The binder covers a patch of strands and loops on an outer membrane protein beta-barrel domain-containing protein from Bacteroidota, where hydrophobic side chains lie among charged and polar ones. The binder is a nanobody, with binding loops CDR1, CDR2 and CDR3. All structures and binding outcomes here are computed predictions, and none is measured.

Target sequence: MRLIFICISLLITTCVHAQDTLPFLEIKPAIGVTWITVKPTVSVMAFHQFTPKFSIASHSMLSFLLFRNFPQEYIKTNYNYALTQKLGIGYSLYGPKGKTRHTILIMGGIKYTAFSETLDNPELEKITTATHRITPDYGLMYDLSLGTKKRTFDARLYFPFYPIRYYPLGTVSNIGYLELGLGFKLNRRR

Starting nanobody sequence: QVKLQESGGGLVQPGGSLRLSCASSVPSDSININGWYRQAPGKQRELVAGILRLGGTSYADSVKGRFTISRDDAKNTVFLQMNSLTTEDTAVYYCNAVIFLFIEYQDYWGQGTQVTVSS

Co-folded model of the target and the binder:
């Protein structure tokens, strides 16, 4: 777990506590899948709505490959995962009777990718390669929140801005995803 | 649809060189393995060289030291530089791409380009 991600999350939480008059802070755990190369994800979003329309958010995600060996293809994936941290600004619209919240966010951040694979074809020399890289990841996120005042059911879509003009060959590292999760509003106690 | 197009084949004298190209309709860094295969008349198709997405290369023993596989990600093209050619290198050369899509690897093939080494 990266210290920077912890510090950003703590700063958002601290700001909410210092501003008791703000509407709410919401912690939104989720699971999901990426859609070009299907990888499961787990994530947590700290979502701070500070006016009826405007919010800030911190989104932390782990994505990883489940399948590692395909002997017919002579490929062994030794590891393949990514840790992504994004911050964003959101604009919210509300459905009838306030039971739904539709938030569009512009999100930006970094993605740490760790990937290693071995080519083990009997007709070729065996080789293993690995990379660990940090790349920019930014795009548009849609969050739909349904539910009661303390609990929500959430659906999120993320659309990365790519190809990025200054991001060489970044299409693989910038992948959209779908998340389903829960939202827990942190209100004043008592 | 992934499409692969080979070029650069032809007739060359023994000891000569050729450079084969394989242009891809998808970004080259989205391809898990690019390979070059060859099939001589009356023989089974054989793998001669491979390049991984991360840039690692590997070669069959019969071509090691003479052939070099490389990739230009800006052009989405994989190359096979063939040096010190012999008549045994005469074959149709095929570009292959192995891509992880959804939950499985998929193979894509080009149409092939003829390489003929004769004096």
């Amino acid at each position: 777990m990266r210290l920077i991600f912890i510090c950003i999350s703590l700063l958002i939480t601290t700001c909410v506590h210092a501003q008791d008059t703000l509407p709410f802070l919401e912690i939104k755990p989720a699971i999901g899948v990426t859609w070009i190369t299907v990888k499961p994800t787990v994530s947590v979003m700290a979502f701070h709505q500070f006016t009826p329309k405007f919010s800030i958010a911190s989104h932390s995600m782990l994505s990883f490959l489940l399948f590692r060996n395909f002997p017919q293809e002579y490929i062994k994936t030794n590891y393949n995962y990514a840790l992504t941290q994004k911050l964003g600004i959101g604009y919210s619209l509300y459905g009838p009777k306030g039971k739904t919240r539709h938030t569009i966010l512009i999100m930006g951040g970094i993605k740490y990718t760790a990937f290693s694979e071995t080519l083990d074809n009997p007709e070729l020399e065996k080789i293993t390669t690995a990379t660990h890289r940090i790349t920019p990841d930014y795009g548009l996120m849609y969050d739909l929140s349904l539910g009661t005042k303390k609990r929500t059911f959430d659906a999120r879509l993320y659309f990365p801005f790519y190809p990025i003009r200054y991001y060489p060959l970044g299409t693989v590292s910038n992948i959209g995803y779908l998340e389903l999760g829960l939202g827990f509003k942190l209100n004043r106690r008592r | 649809q992934v499409k692969l197009q080979e070029s650069g084949g032809g007739l060359v004298q023994p000891g000569g060189s050729l450079r084969l190209s394989c242009a891809s309709s998808v970004p080259s860094d989205s391809i898990n393995i690019n390979g070059w295969y060859r099939q001589a008349p009356g023989k089974q198709r054989e793998l001669v060289a491979g390049i991984l997405r991360l840039g690692g290369t590997s070669y069959a023993d019969s071509v090691k030291g003479r052939f070099t596989i490389s990739r230009d990600d800006a052009k989405n093209t994989v190359f096979l530089q063939m040096n010190s050619l012999t008549t045994e290198d005469t074959a149709v050369y095929y570009c292959n791409a192995v891509i992880f899509l959804f939950i499985e690897y998929q193979d894509y093939w080009g149409q092939g380009t003829q390489v003929t080494v004769s004096s």

Residues are numbered sequentially along each chain, not by an antibody scheme. Each trial makes substitutions in the working design, the best nanobody so far, and is compared with it.

After I to L at position 33 and Y to F at position 105, how well does the nanobody bind? Far better than before, the prediction says. In CDR1, L33 keeps the isoleucine's contact with target I75 and also reaches target L119. In CDR3, F105 lies against target F70, E73 and I75 as the tyrosine does, so the hydroxyl seems dispensable. Some packing is lost elsewhere. A better hydrophobic fit around target I75 may explain the gain, though neither substitution can be credited alone. Both enter the working design.

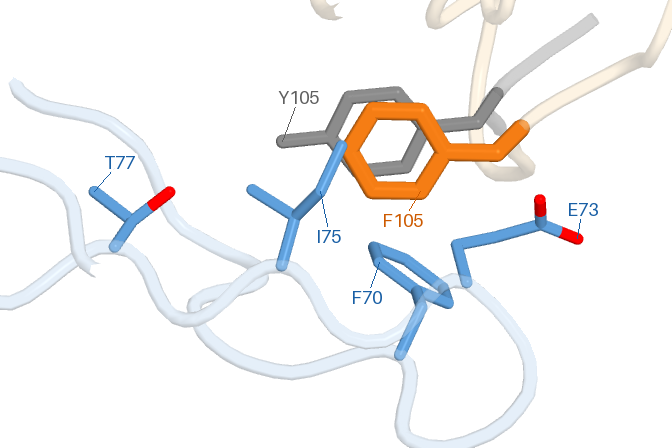
Y to F at position 105, with the old side chain gray, the new one orange, and target F70, E73, I75 and T77 blue. In every panel, a dashed line is a polar contact in that particular model; the text counts only contacts that most of the models share.

Up, down, or flat: predicted binding after D to I at position 29 and S to D at position 58? Far down, and the pair is dropped. In CDR1, D29 only grazes the target, but S58 in CDR2 rests against target L124 and I127 and hydrogen-bonds to the backbone of target E125. The variant has no reliable bound position. Aspartate may fail to replace the serine's bond while bringing negative charge near that glutamate.

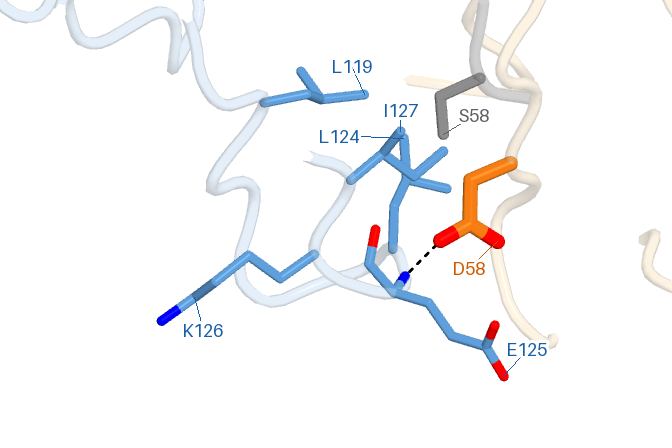
S to D at position 58, beside target L124, E125 and I127.

How do R to L at position 53 and L to A at position 54 affect the bound state? It is predicted to be stabilised, and both are kept. These CDR2 residues stay against target F115. The backbone of L53 gains hydrogen bonds to target E117 and R133, while A54 gives up target A130 and T131 and bonds through its backbone to target E117. Smaller side chains may let the loop settle closer to the strands, even though binder R71 now approaches the like charge of target R133.

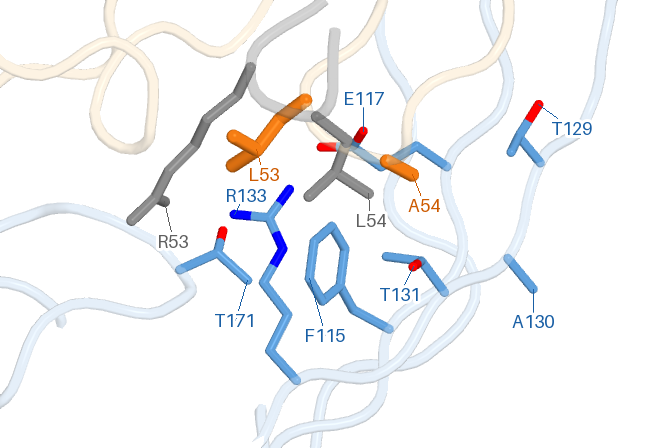
R to L at position 53 and L to A at position 54, with target F115, E117, T129 and R133.

With L to I at position 33 and G to D at position 50, how well is the nanobody expected to bind? Far less well, so neither is kept. Beforehand, L33 touches target I75 and L119, and G50 in CDR2 just brushes target L124. Afterwards the nanobody cannot be placed with confidence. Since the starting design accommodates I33, suspicion falls on D50, which would push a charge toward a hydrophobic side chain.

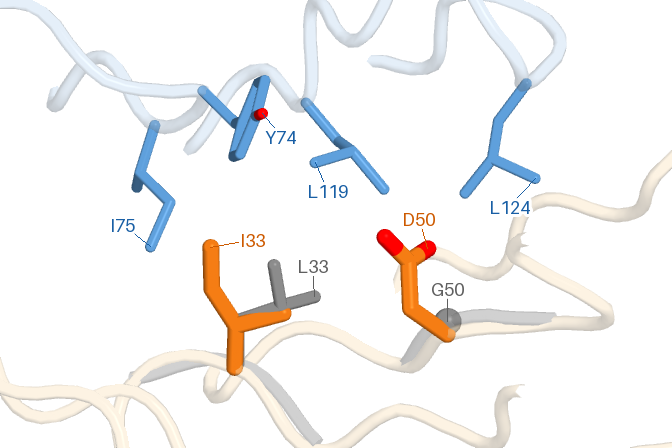
L to I at position 33 and G to D at position 50, laid onto the earlier design's pose near target I75, L119 and L124.

Is predicted binding up, down, or flat after S to P at position 58 and Y to W at position 59? Sharply down, and the working design stands. In CDR2, S58 bonds to the backbone of target E125, while Y59 skims target L124 and E125. No dependable complex emerges for the variant. Proline removes the hydroxyl and constrains the backbone, a plausible cause, although the bulky tryptophan may contribute.

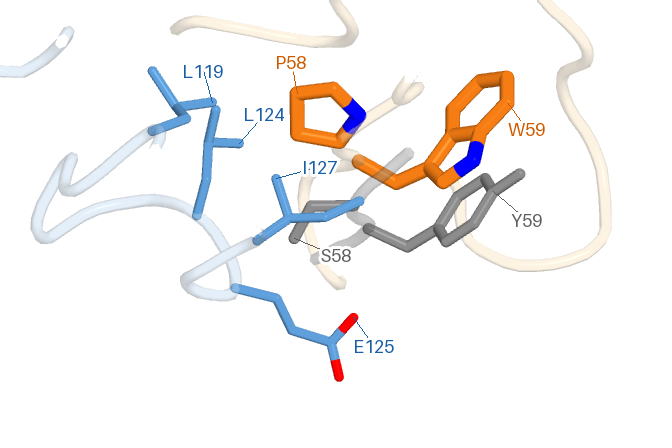
S to P at position 58 and Y to W at position 59, near target L124, E125 and I127.

What do D to N at position 29 and Y to L at position 59 do to the bound state? It is essentially unaltered in the prediction, and the pair is not adopted. Old and new residues alike make only glancing contact, position 29 near target R133 and position 59 near target L124 and E125. Neither the charge nor the ring appears to contribute much in this design.

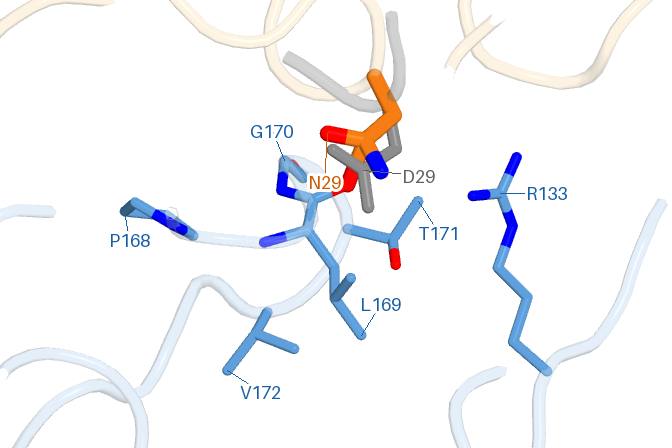
D to N at position 29, with target R133, P168, T171 and V172.

After L to E at position 101 and Q to N at position 106, how well does the nanobody bind? About as well as before, by prediction, so the working design is unchanged. Neither original CDR3 residue holds a steady contact. E101 only brushes target L169, which binder F100 now also meets, and N106 stays unengaged. With so little contact, there is probably little to gain or lose.

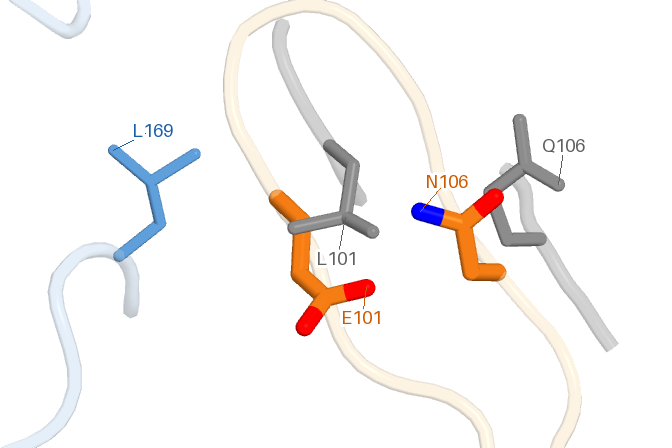
L to E at position 101 and Q to N at position 106, with target L169.

Up, down, or flat: computed binding after L to F at position 52 and T to D at position 57? Far down, and both are discarded. In CDR2, L52 sits against target E117 and L119, whereas F52 meets target L119, I127 and T129. Position 57 grazes target I127 either way. Despite new CDR3 contacts, binder L33 loses target L119, and binder L53 loses its bonds to target E117 and R133. The larger ring may displace CDR2, though the added charge could also matter.

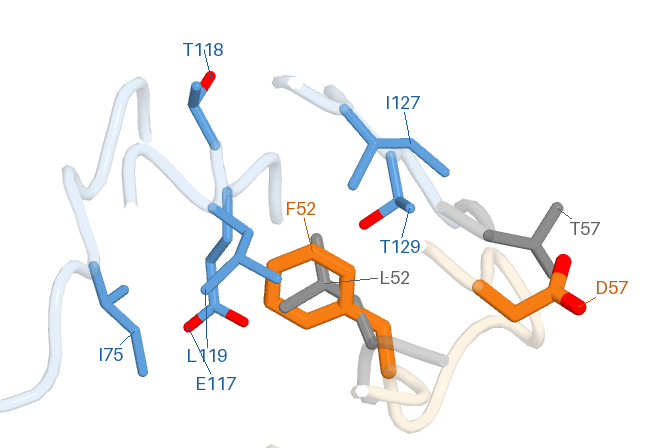
L to F at position 52 and T to D at position 57, among target E117, L119, I127 and T129.

How would you characterise the impact of P to Y at position 27 and S to M at position 58 on the bound state? It is predicted to be greatly destabilised, and neither is retained. P27 in CDR1 hardly reaches target Y166, while S58 supplies a hydrogen bond to target E125 that methionine's side chain cannot reproduce. The variant's placement is uncertain, as with aspartate and proline at 58, which suggests that the small hydroxyl-bearing serine matters.

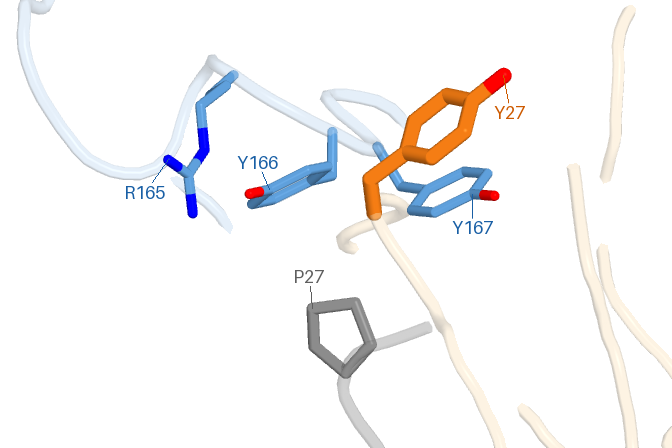
P to Y at position 27, laid onto the earlier design's pose beside target R165, Y166 and Y167.

How well does the nanobody bind after P to Y at position 27 and L to F at position 33? Predicted binding is about the same, so the pair is left out. Y27 trades a faint contact with target Y166 for packing against target R165, and F33 touches target I75 and L119 just as leucine does. Tolerance of Y27 here points to M58 as the likelier problem in the previous trial.

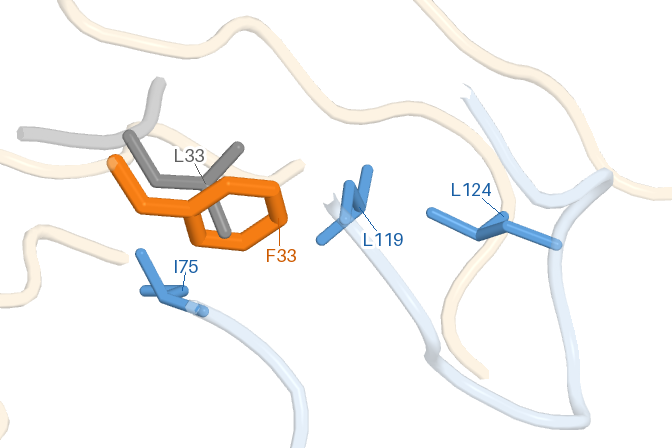
L to F at position 33, with target I75, L119 and L124.

Does modelled binding go up, go down, or stay flat after A to G at position 54 and F to Y at position 100? It goes down, and the pair is set aside. In CDR3, Y100 adds target T37 and L65 to the existing contact with target F70. G54, however, loses alanine's packing and its bond to target E117, and binder L53 and G56 lose backbone bonds too. A looser CDR2 or the new hydroxyl could be responsible.

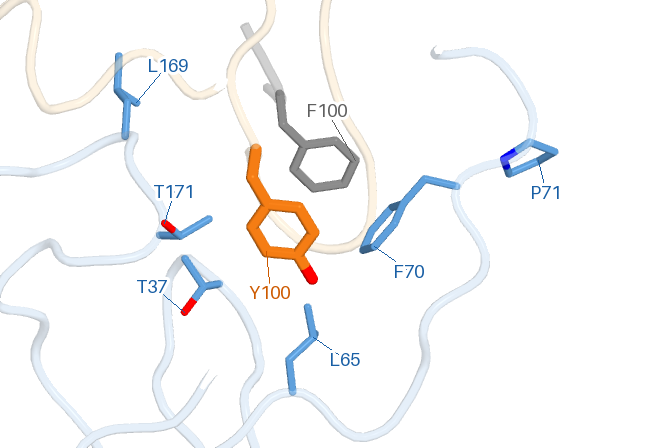
F to Y at position 100, near target T37, L65 and F70.

What happens to the bound state with S to V at position 30 and G to T at position 56? It is strongly destabilised in the prediction, and neither is carried forward. S30 in CDR1 lightly touches target S173, and the backbone of G56 in CDR2 hydrogen-bonds to target T129. The variant yields no trustworthy arrangement. A branched side chain may obstruct the close approach that glycine allows, but valine's part is unresolved.

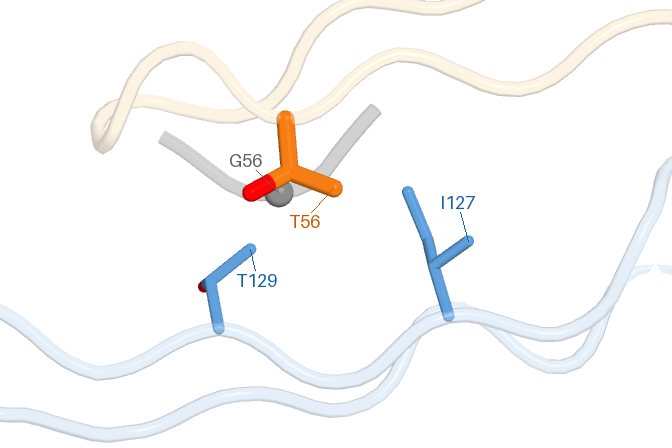
G to T at position 56, beside target I127 and T129.

After P to V at position 27 and G to N at position 56, how well is the nanobody predicted to bind? Much less well, so the working design stays. P27 has only marginal contact with target Y166, whereas G56 bonds to target T129. The new complex is too uncertain to read contacts from. Since position 27 can accept tyrosine, losing the glycine is the more likely cause.

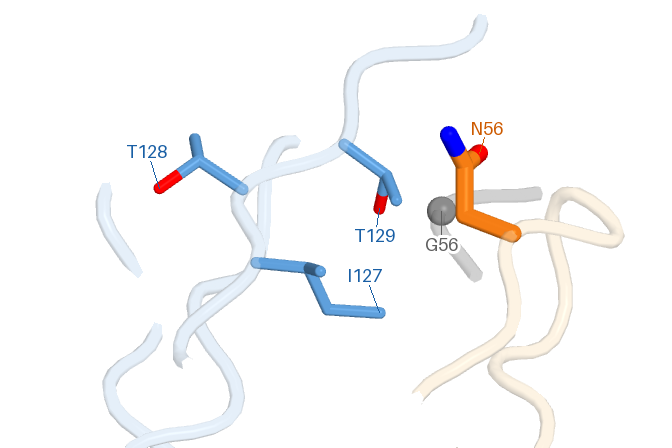
G to N at position 56, with target I127, T128 and T129.

Up, down, or flat: expected binding after N to E at position 32 and G to A at position 56? Down, and both are dropped. In CDR1, N32 merely skirts target E117, while E32 sets a like charge beside it. A56 packs against target I127 and T129 but lacks glycine's backbone bond, and binder L53 loses its bond to target E117. Repulsion and crowding may both contribute.

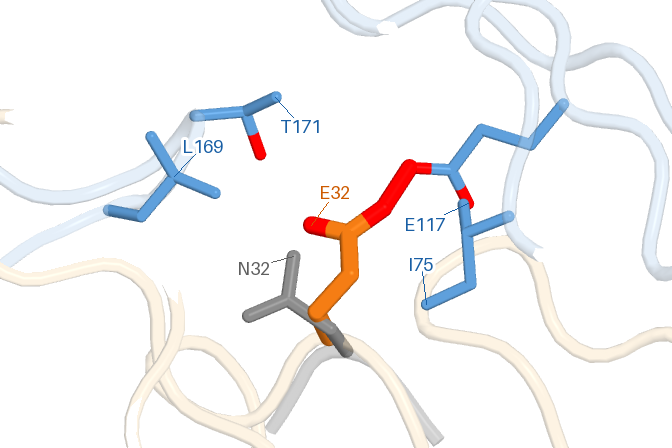
N to E at position 32, near target I75, E117 and T171.

How does the bound state respond to S to D at position 30 and A to G at position 54? It is predicted to be stabilised, and both join the working design. Where S30 scarcely meets target S173, D30 hydrogen-bonds to the target backbone from L169 through S173 and to the S173 side chain. A carboxylate suits such a loop because it can accept bonds from several backbone NH groups. Binder S25 and N32 gain bonds to target Y167 and E117, respectively. G54 again sheds alanine's contacts, with neighbouring CDR2 bonds lost too, so D30 probably drives the gain.

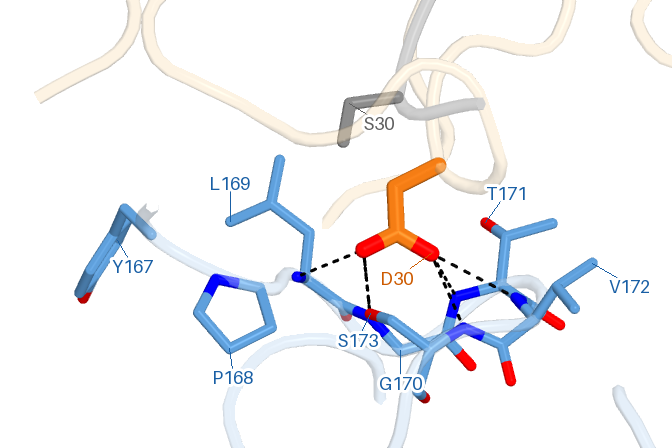
S to D at position 30, with the target loop from Y167 to S173.

With L to R at position 53 and F to Y at position 102, how well does the nanobody bind? Far less well, according to the prediction, and neither is kept. R53 stays on target F115 and forms a salt bridge with target E117, but loses the backbone bond to target R133. In CDR3, Y102 preserves phenylalanine's backbone bonds with target I36 and V38. Meanwhile, binder S25, P27 and D29 lose contacts with target Y167, P168 and V172. Arginine may disturb the neighbouring CDR1, though the contacts do not settle which substitution is responsible.

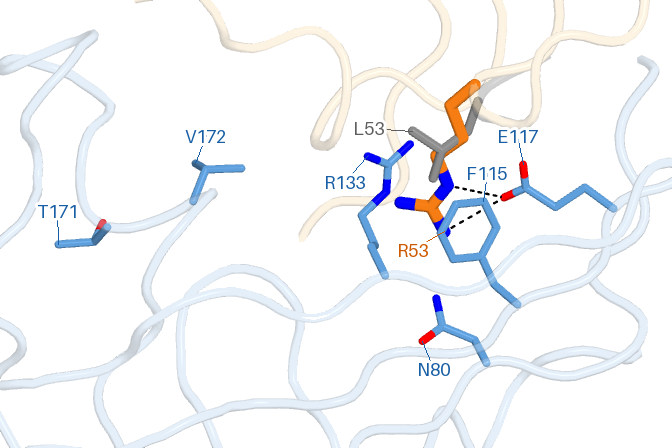
L to R at position 53, with target F115, E117 and R133.

The best design overall carries S to D at position 30, I to L at position 33, R to L at position 53, L to G at position 54 and Y to F at position 105. It is predicted to bind far better than the start, with a confidently modelled interface.

Final nanobody sequence: QVKLQESGGGLVQPGGSLRLSCASSVPSDDINLNGWYRQAPGKQRELVAGILLGGGTSYADSVKGRFTISRDDAKNTVFLQMNSLTTEDTAVYYCNAVIFLFIEFQDYWGQGTQVTVSS

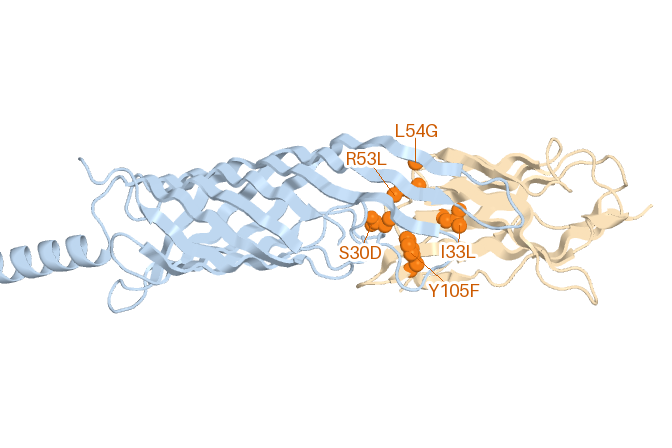
The whole final complex, with the target pale blue, the nanobody pale orange, and side chains that differ from the start as orange spheres.

Against this target, the predictions favor hydrophobic packing combined with hydrogen bonds to the target's backbone. In CDR1, that means aspartate at 30 for the target loop from L169 to S173, neutral asparagine at 32 beside target E117, and leucine or phenylalanine at 33 against target I75 and L119. In CDR2, they favor leucines at 52 and 53, a small residue at 54, glycines at 50 and 56, and serine at 58 for the backbone of target E125. In CDR3, F100, F102, I103 and F105 cover hydrophobic target residues including I36, V38, L65, F67 and I75. Binder framework residues L47 and K64, never varied, add packing on target L124 and a salt bridge with target E125.

Because the substitutions come in pairs, the cautions are inferences. The predictions disfavor replacing binder S58 or G56, enlarging L52, restoring arginine at 53, and placing negative charge beside target E117, L124 or E125. They also give little reason to prize a new contact that comes at the cost of several established ones, unless it anchors a whole loop as binder D30 appears to do.